# Fitting a nanobody to an acidic face of a response regulator

The chemical problem here is a patch in which carboxylates crowd around a few hydrophobic side chains. Burying the greasy parts can pay, but burying an acid without a partner is costly. The target is a response regulator receiver domain-containing protein from Flavobacterium, and the binder is a nanobody. All structures and binding verdicts here come from computation rather than experiment.

Target: MITNAHQLTPAPQNLPVQKTCFFIDDDEDDRDFFCAAIQEIDPTIKCVFATDGIDAMSQLHAGEWVPDYIFVDMNMPLMDGKQCLVEIKKIQRLQNVPTYLYSTSSNPKLVAEILDMGATDFLIKPTSMVALEHLLKEIVV

Starting nanobody: DVQLQASGGGSVQAGGSLRLSCVASQNLSSMPLLGWYRQVPGSQRERVALIGRIKTMAAGSVEGRFTISRDNAKNSIYLQMNNLKPEDSAVYYCRAEKNGSYWGQGTQVTVSS

Predicted complex (target, then binder):
Amino acid sequence: MITNAHQLTPAPQNLPVQKTCFFIDDDEDDRDFFCAAIQEIDPTIKCVFATDGIDAMSQLHAGEWVPDYIFVDMNMPLMDGKQCLVEIKKIQRLQNVPTYLYSTSSNPKLVAEILDMGATDFLIKPTSMVALEHLLKEIVV
Amino acid sequence: DVQLQASGGGSVQAGGSLRLSCVASQNLSSMPLLGWYRQVPGSQRERVALIGRIKTMAAGSVEGRFTISRDNAKNSIYLQMNNLKPEDSAVYYCRAEKNGSYWGQGTQVTVSS
């Protein structure tokens, strides 16, 4: 019997590796815009959301999972983006996950501080979908 | 389940203005993400503008010229198009996202030079 048993199964070159973006932001519109931009770039990328830093830490501890990218809004109630970055970097399995601070504004002192704390980069929230898609494409492609 | 009806298209000279309307069959206040798209024959639909619950975003190609808005009391979203150019000629579609995408039937905009 000539069957497909001779095909190499462990090398499925056509299967996409599903990447996960973990987006931590208390603003519902920013979460929706982020996902819309990601879906335009690569609809196979999974968007997972947290509504604030406390929610984010609950999910990261409960799930034992490792997102491919973490984006943290800077200005959130209770646990802001800097505090959230500190807590994320305490989790050993997440120490090498690209982690971005994502804010409407910046100052150079803050940017230097969060980079020293282990953030991959500080990103200014774009005001257009083209700019948002361009920014995210350079990170997740 | 959600039906969207777009209107307000027509013919206009370059530099003119049009206001598109889209009326939903269900309460828009429960729909977190709404938008306007456009398509010329032979091309994919292009995103023109999005509106969330409060914030908006527009495509760079129409930045400063088009404004999206919503009126939840009238179950409507709008696209105010100013300083129209011939390259803005297209069929314009409204879209709502709620556990899937819902599209209006489109309204033709034609801008003559």

Numbering is sequential along each chain, with no antibody scheme. Each variant is built on, and compared with, the best design so far, called the reference. Edited residues are always the binder's, and their contact partners are the target's.

## The CDR1 and CDR2 loops

The first variant is P32L/L33M in CDR1 plus G52P in CDR2. The starting design has no reliable pose, so the old residues have no contacts to describe. If these edits go ahead, the reference is predicted to remain the better binder. The variant finds no reliable pose either, leaving no contacts to explain the drop.

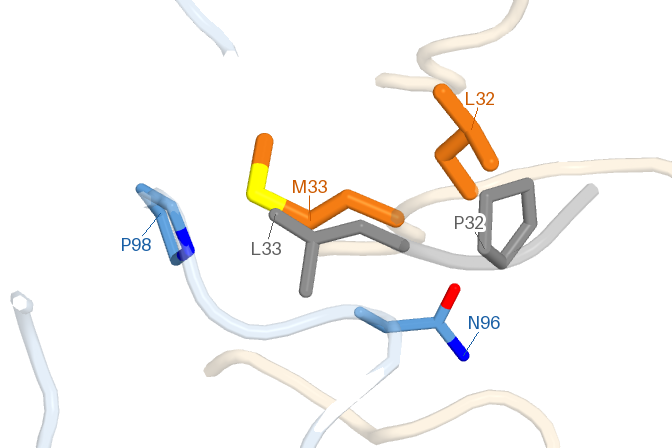
P32L and L33M near target Asn96 and Pro98, with the old binder laid onto the new pose, old side chains gray, new ones orange and target residues blue. Only one of the repeated predictions is pictured each time, with dashes for its possible hydrogen bonds; the text follows the consensus of the predictions, so the two can differ.

P32K/R53K/A58E starts from the same unsettled design. With these in place, the binder is predicted to outbind the reference by a wide margin. A defined pose appears: Lys32 forms salt bridges with target Glu28 and Asp32, while Lys53 rests against Glu28 and hydrogen-bonds through its backbone to Asp29. Glu58 makes a backbone-to-backbone hydrogen bond with Met129. Charge pairing plausibly helps, though no edit is isolated. This becomes the reference.

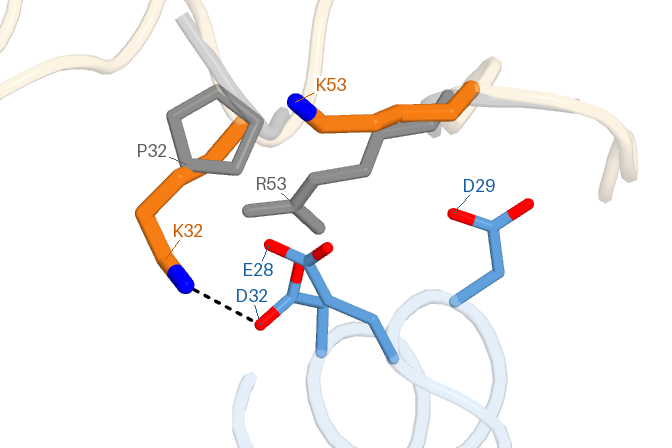
P32K and R53K with target Glu28, Asp29 and Asp32.

## Around target Phe33

Next is L33N/T56Y/M57W. Leu33 lies against target Asp32 and Phe33, Thr56 grazes Phe33, and Met57 nestles among Phe33, Thr127, Ser128, Met129 and Leu132. Predicted affinity turns out far lower, with no dependable pose. A polar amide replacing leucine and two bulky rings nearby could each disrupt the packing.

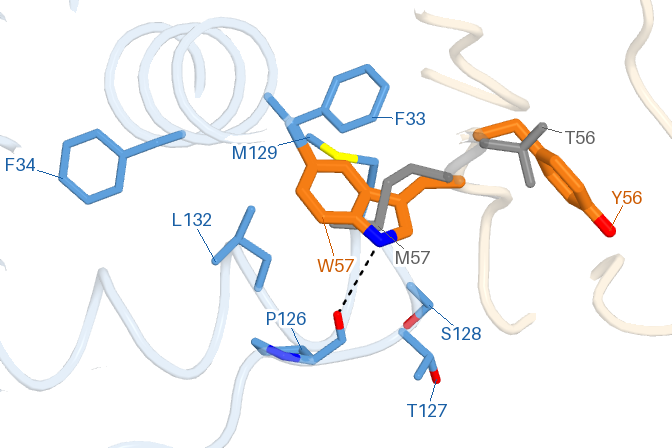
T56Y and M57W near target Phe33, Phe34, Pro126 to Met129 and Leu132.

G52P/K55R/A59S involves Gly52, which skims Asp29 and Phe33, and Ala59, whose backbone bonds to that of Val130. Lys55 bridges to Asp27 and Asp30, bonds through its backbone to Asp29, and leans on Asp29 and Phe33. The set is predicted to be highly detrimental to binding, and the pose becomes uncertain. Proline may forbid a loop shape that glycine allows, although the other edits could contribute.

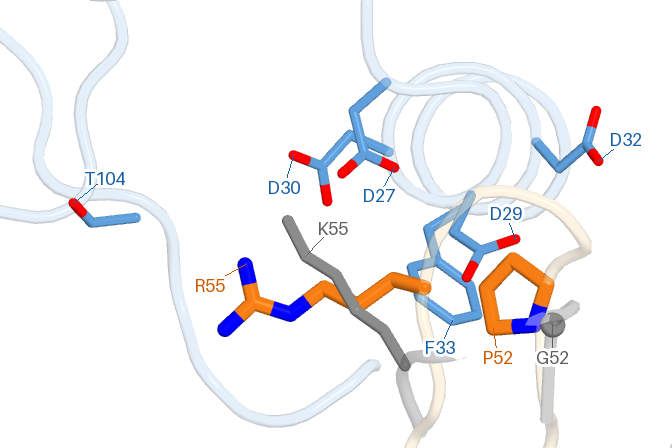
G52P and K55R, laid onto the earlier pose, near target Asp27, Asp29, Asp30 and Phe33.

I54R/T56A changes Ile54, whose backbone bonds to Asp29, and Thr56, which only brushes Phe33. If the pair goes ahead, the reference is expected to be far outperformed. Arg54 and Ala56 make the same contacts as their predecessors, so those contacts do not explain the gain. Extra positive charge near the acids is one possibility. Both edits carry forward.

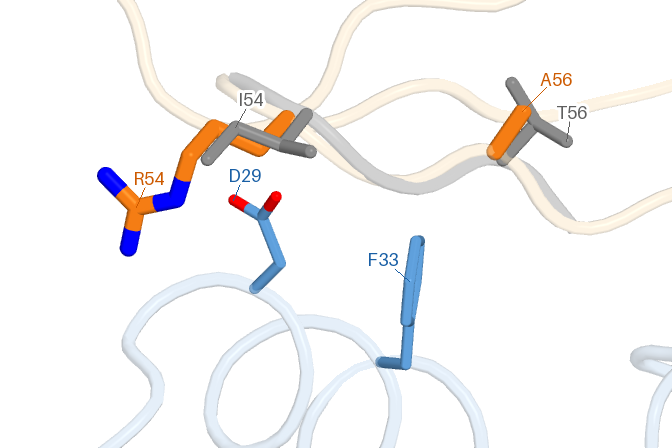
I54R and T56A with target Asp29 and Phe33.

In L33V/L50F/R54K, Leu33 starts against Asp32 and Phe33, CDR2's Leu50 against Phe33 and Met129, and Arg54 backbone-bonded to Asp29. With these edits, the modelled binder badly underperforms the reference and has no settled pose. Shortening one leucine while enlarging the other may spoil the fit around Phe33.

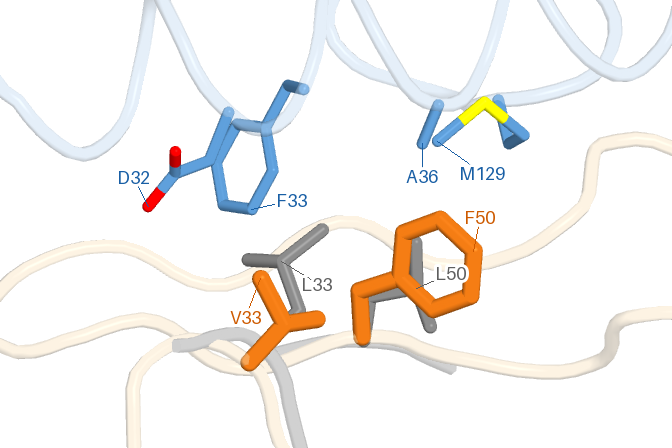
L33V and L50F near target Asp32, Phe33, Ala36 and Met129.

## The target's Thr127 to Val130 segment

L50I/K55S/M57E alters three residues that touch Phe33. Leu50 also reaches Met129, Lys55 pairs with Asp27 and Asp30, and Met57 covers Ser128 and Met129. Computed affinity comes out much lower. Ile50 keeps its packing, but Ser55 has no salt bridges, and Glu57 leaves Phe33 while hydrogen-bonding to the Met129 backbone. The backbone bonds from binder positions 58 and 59 vanish, as does Lys32's bridge to Asp32. Putting an acid in a hydrophobic position is a likely contributor.

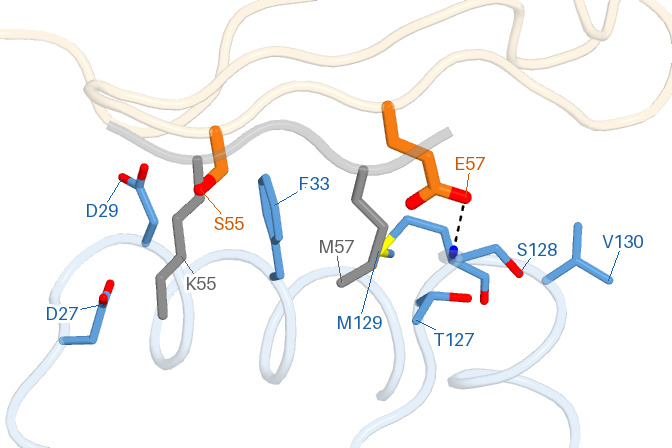
K55S and M57E with target Asp27, Asp29, Phe33 and Thr127 to Val130.

L33Y/E58L replaces the leucine on Asp32 and Phe33 and the glutamate whose backbone bonds to Met129. Relative to the reference, it is predicted to be very harmful to binding. Tyr33 sits against Ala36 instead, and Leu58 only skims Thr127 to Met129. Binder Met57 gains Leu132, but Lys32's bridge to Asp32 and Ala59's bond to Val130 go. The larger ring may push the binder out of register.

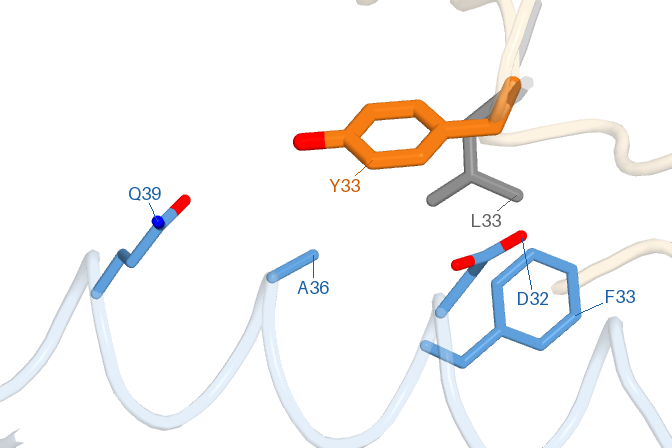
L33Y with target Asp32, Phe33, Ala36 and Gln39.

L50W/M57F/E58N edits Leu50 and Met57, both in contact with Phe33 and Met129, along with backbone-bonded Glu58. Should it go ahead, the reference is expected to stay by far the better binder. No trustworthy pose remains, perhaps because two rigid rings cannot fit where more pliable chains did.

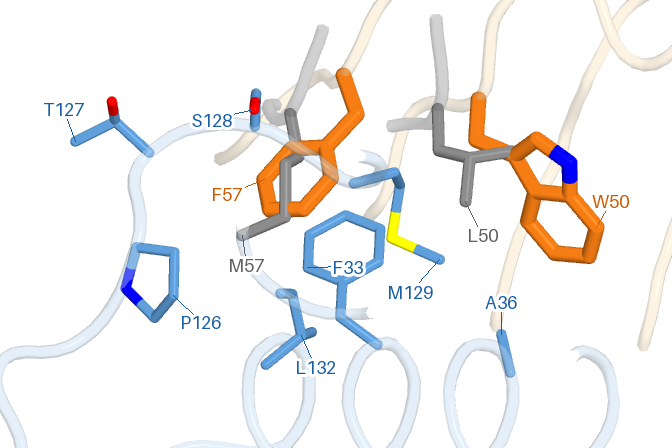
L50W and M57F near target Phe33, Ala36, Pro126 to Met129 and Leu132.

## The acids from Asp27 to Asp30

K53N/K55R changes Lys53, now salt-bridged to Glu28, and Lys55, bridged to Asp27 and Asp30. With both in place, the binder is predicted to underperform the reference. Asn53 offers Glu28 only a hydrogen bond. Arg55 keeps both bridges but no longer lies against Asp29, while binder Leu50 loses Phe33 and Ala59 loses its Val130 bond. The missing ion pair and looser fit probably both matter.

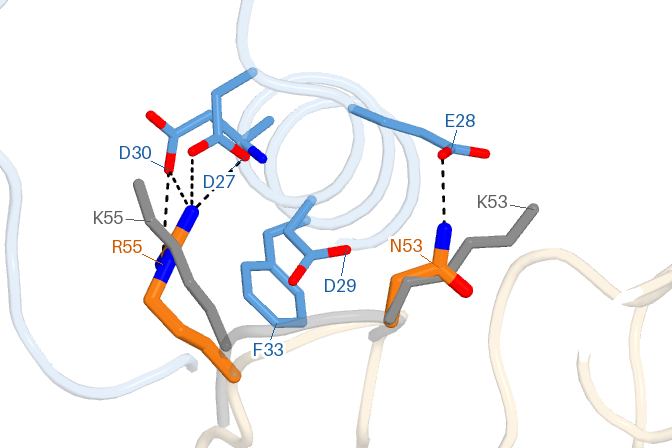
K53N and K55R with target Asp27 to Asp30 and Phe33.

L33V/L50Q/K55H swaps both leucines that meet Phe33 and the lysine that reaches Asp27 and Asp30. Predicted affinity falls sharply, and the model cannot place the binder with confidence. Valine is shorter, glutamine polar and histidine mostly neutral, so hydrophobic cover and charge pairing may weaken together.

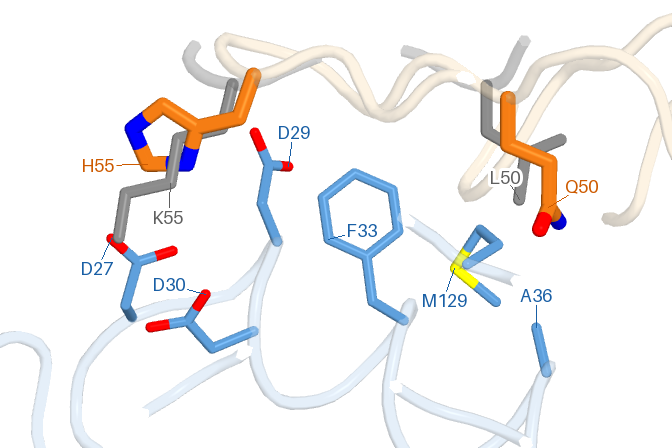
L50Q and K55H near target Asp27, Asp29, Asp30, Phe33, Ala36 and Met129.

L33M/K53W/R54H takes out Leu33, on Asp32 and Phe33, plus Lys53, paired with Glu28, and Arg54, which like Lys53 bonds through its backbone to Asp29. The combination is expected to be severely detrimental to binding. The pose is unresolved, and removing two positive charges beside the acids is a reasonable suspect.

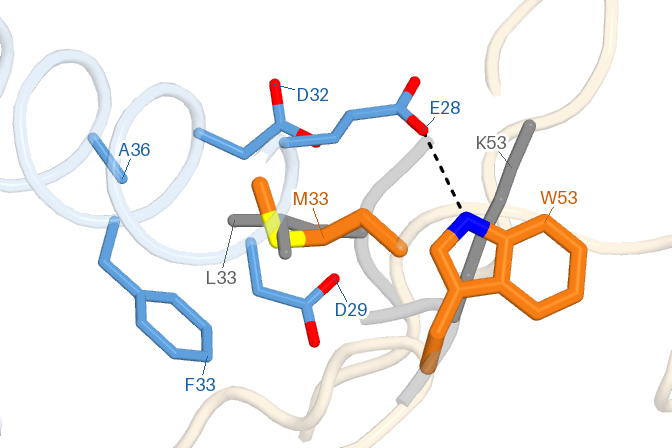
L33M and K53W near target Glu28, Asp29, Asp32, Phe33 and Ala36.

S30I/K55Y/N99D combines two residues without steady target contacts, CDR1's Ser30 and CDR3's Asn99, with Lys55 and its two salt bridges. If it goes ahead, the reference is predicted to be outperformed. Tyr55 gives up the bridges but hydrogen-bonds to Asp30, keeps the backbone bond to Asp29, and lies against Asp29 and Phe33. Binder Lys32 loses its bridge to Asp32. A ring with a hydroxyl plausibly suits this boundary between greasy and acidic surface. Ile30 and Asp99 still make no steady contact, though indirect effects remain possible. All three edits enter the new reference.

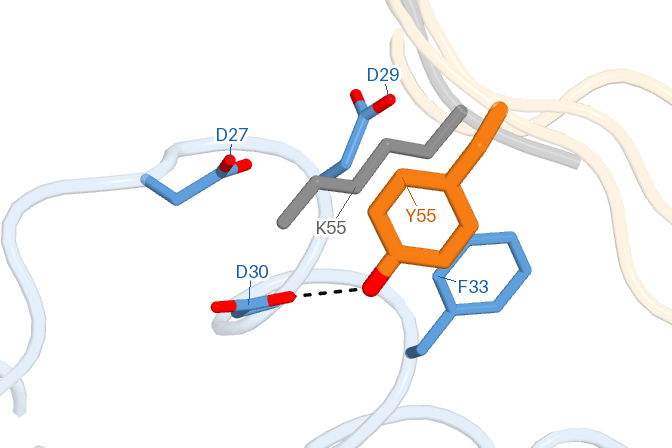
K55Y with target Asp27, Asp29, Asp30 and Phe33.

## The target helix and its neighboring loops

K32F/L33R/K53Q changes Lys32, resting on target Asp32, Leu33, on Asp32 and Phe33, and Lys53, bridged to Glu28. With these in place, the modelled binder falls far short of the reference and lacks a credible pose. Two cations leave the acids while another lands on a hydrophobic contact, suggesting that the placement of charge matters.

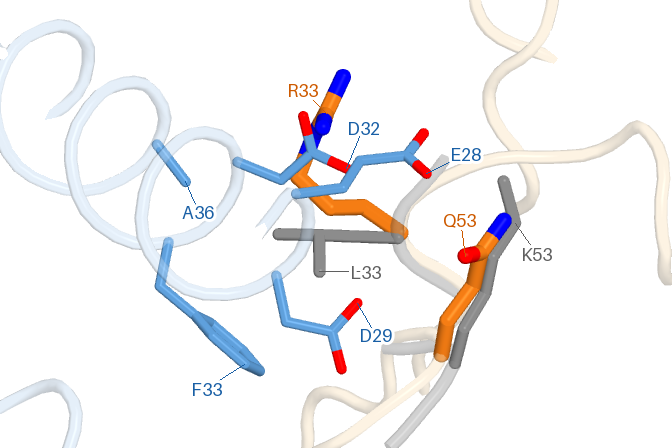
L33R and K53Q, laid onto the earlier pose, near target Glu28, Asp29, Asp32, Phe33 and Ala36.

L33V/M57F edits Leu33, on Asp32 and Phe33, and Met57, which spans Phe33 and Thr127 to Met129. Computed affinity turns out far lower, with no stable placement. Both replacements are hydrophobic, so shape seems to count as well as greasiness.

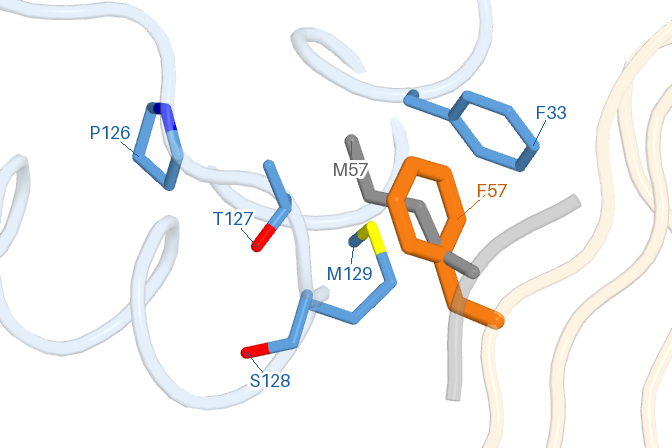
M57F near target Phe33 and Pro126 to Met129.

K32Y/L33I/A56L changes the two CDR1 residues on target Asp32, along with Ala56. Leu33 also lies against Phe33, which Ala56 just brushes. The set is predicted to be strongly detrimental to binding, and the pose is again doubtful. Lost charge, altered branching at 33 or crowding at 56 could each be responsible.

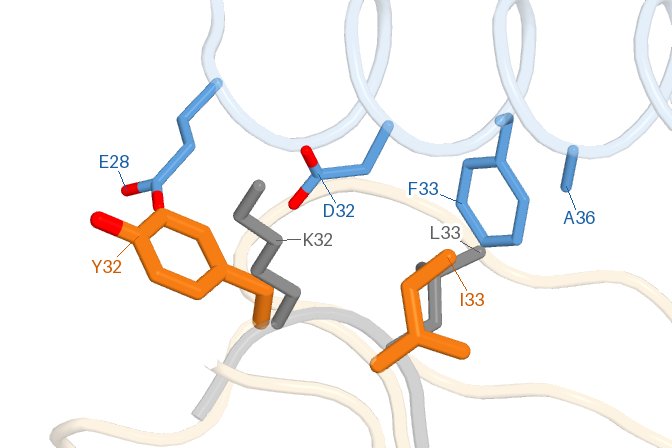
K32Y and L33I, laid onto the earlier pose, near target Glu28, Asp32, Phe33 and Ala36.

R54K/Y55R/E58Y replaces Arg54, which in this reference bridges to Asp27, Tyr55, which bonds to Asp30 and covers Asp29 and Phe33, and Glu58, backbone-bonded to Met129. If these edits go ahead, the reference is expected to remain the better binder. Arg55 bridges to Asp27 and Asp30, but Lys54 loses its bridge and Tyr58 merely grazes Met129. Binder Arg47 gains a bond to the Ala36 backbone and Met57 reaches Leu132, while Leu50 slips off Phe33. The new ion pairs apparently cannot make up for the lost contacts.

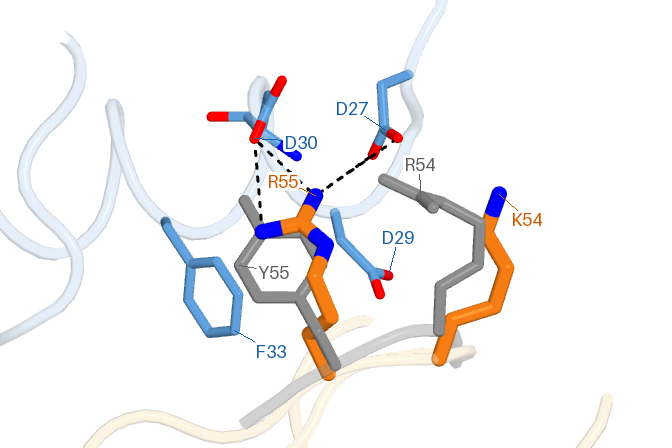
R54K and Y55R with target Asp27, Asp29, Asp30 and Phe33.

## What this target wants

The best design overall carries S30I/P32K/R53K/I54R/K55Y/T56A/A58E/N99D. It has a confidently modelled interface and is predicted to bind far better than the start.

Final nanobody: DVQLQASGGGSVQAGGSLRLSCVASQNLSIMKLLGWYRQVPGSQRERVALIGKRYAMEAGSVEGRFTISRDNAKNSIYLQMNNLKPEDSAVYYCRAEKDGSYWGQGTQVTVSS

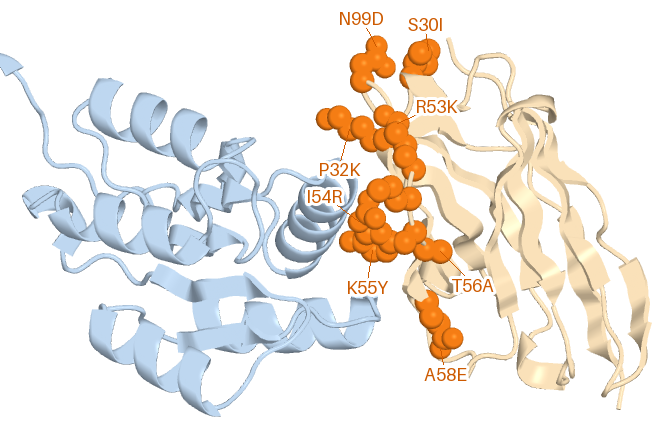
The final complex, with the target pale blue, the binder pale orange and side chains that differ from the start as orange spheres.

The predictions favor an aliphatic center, with binder Leu33, Leu50 and Met57 gathered on target Phe33 and the latter two also on Met129. Every variant that changes one of these fares worse, although always alongside other edits.

Around that center, they favor cations facing the acids: binder Lys53 at Glu28, Arg54 at Asp27 and Lys32 beside Asp32. Framework Arg47, never edited, bridges to Glu133 and lies against Glu40 and Met129. At binder position 55, the favored design has a tyrosine that combines packing with a hydrogen bond to Asp30, and at 56 a small alanine. Backbone bonds from binder positions 53 to 55 to Asp29, and from Glu58 to Met129, complete the interface, so CDR2's shape probably needs preserving.

The predictions argue against rings, polar groups or beta-branching at the three central positions, proline at 52, and neutral residues at 53. They also caution against adding salt bridges at the expense of close packing.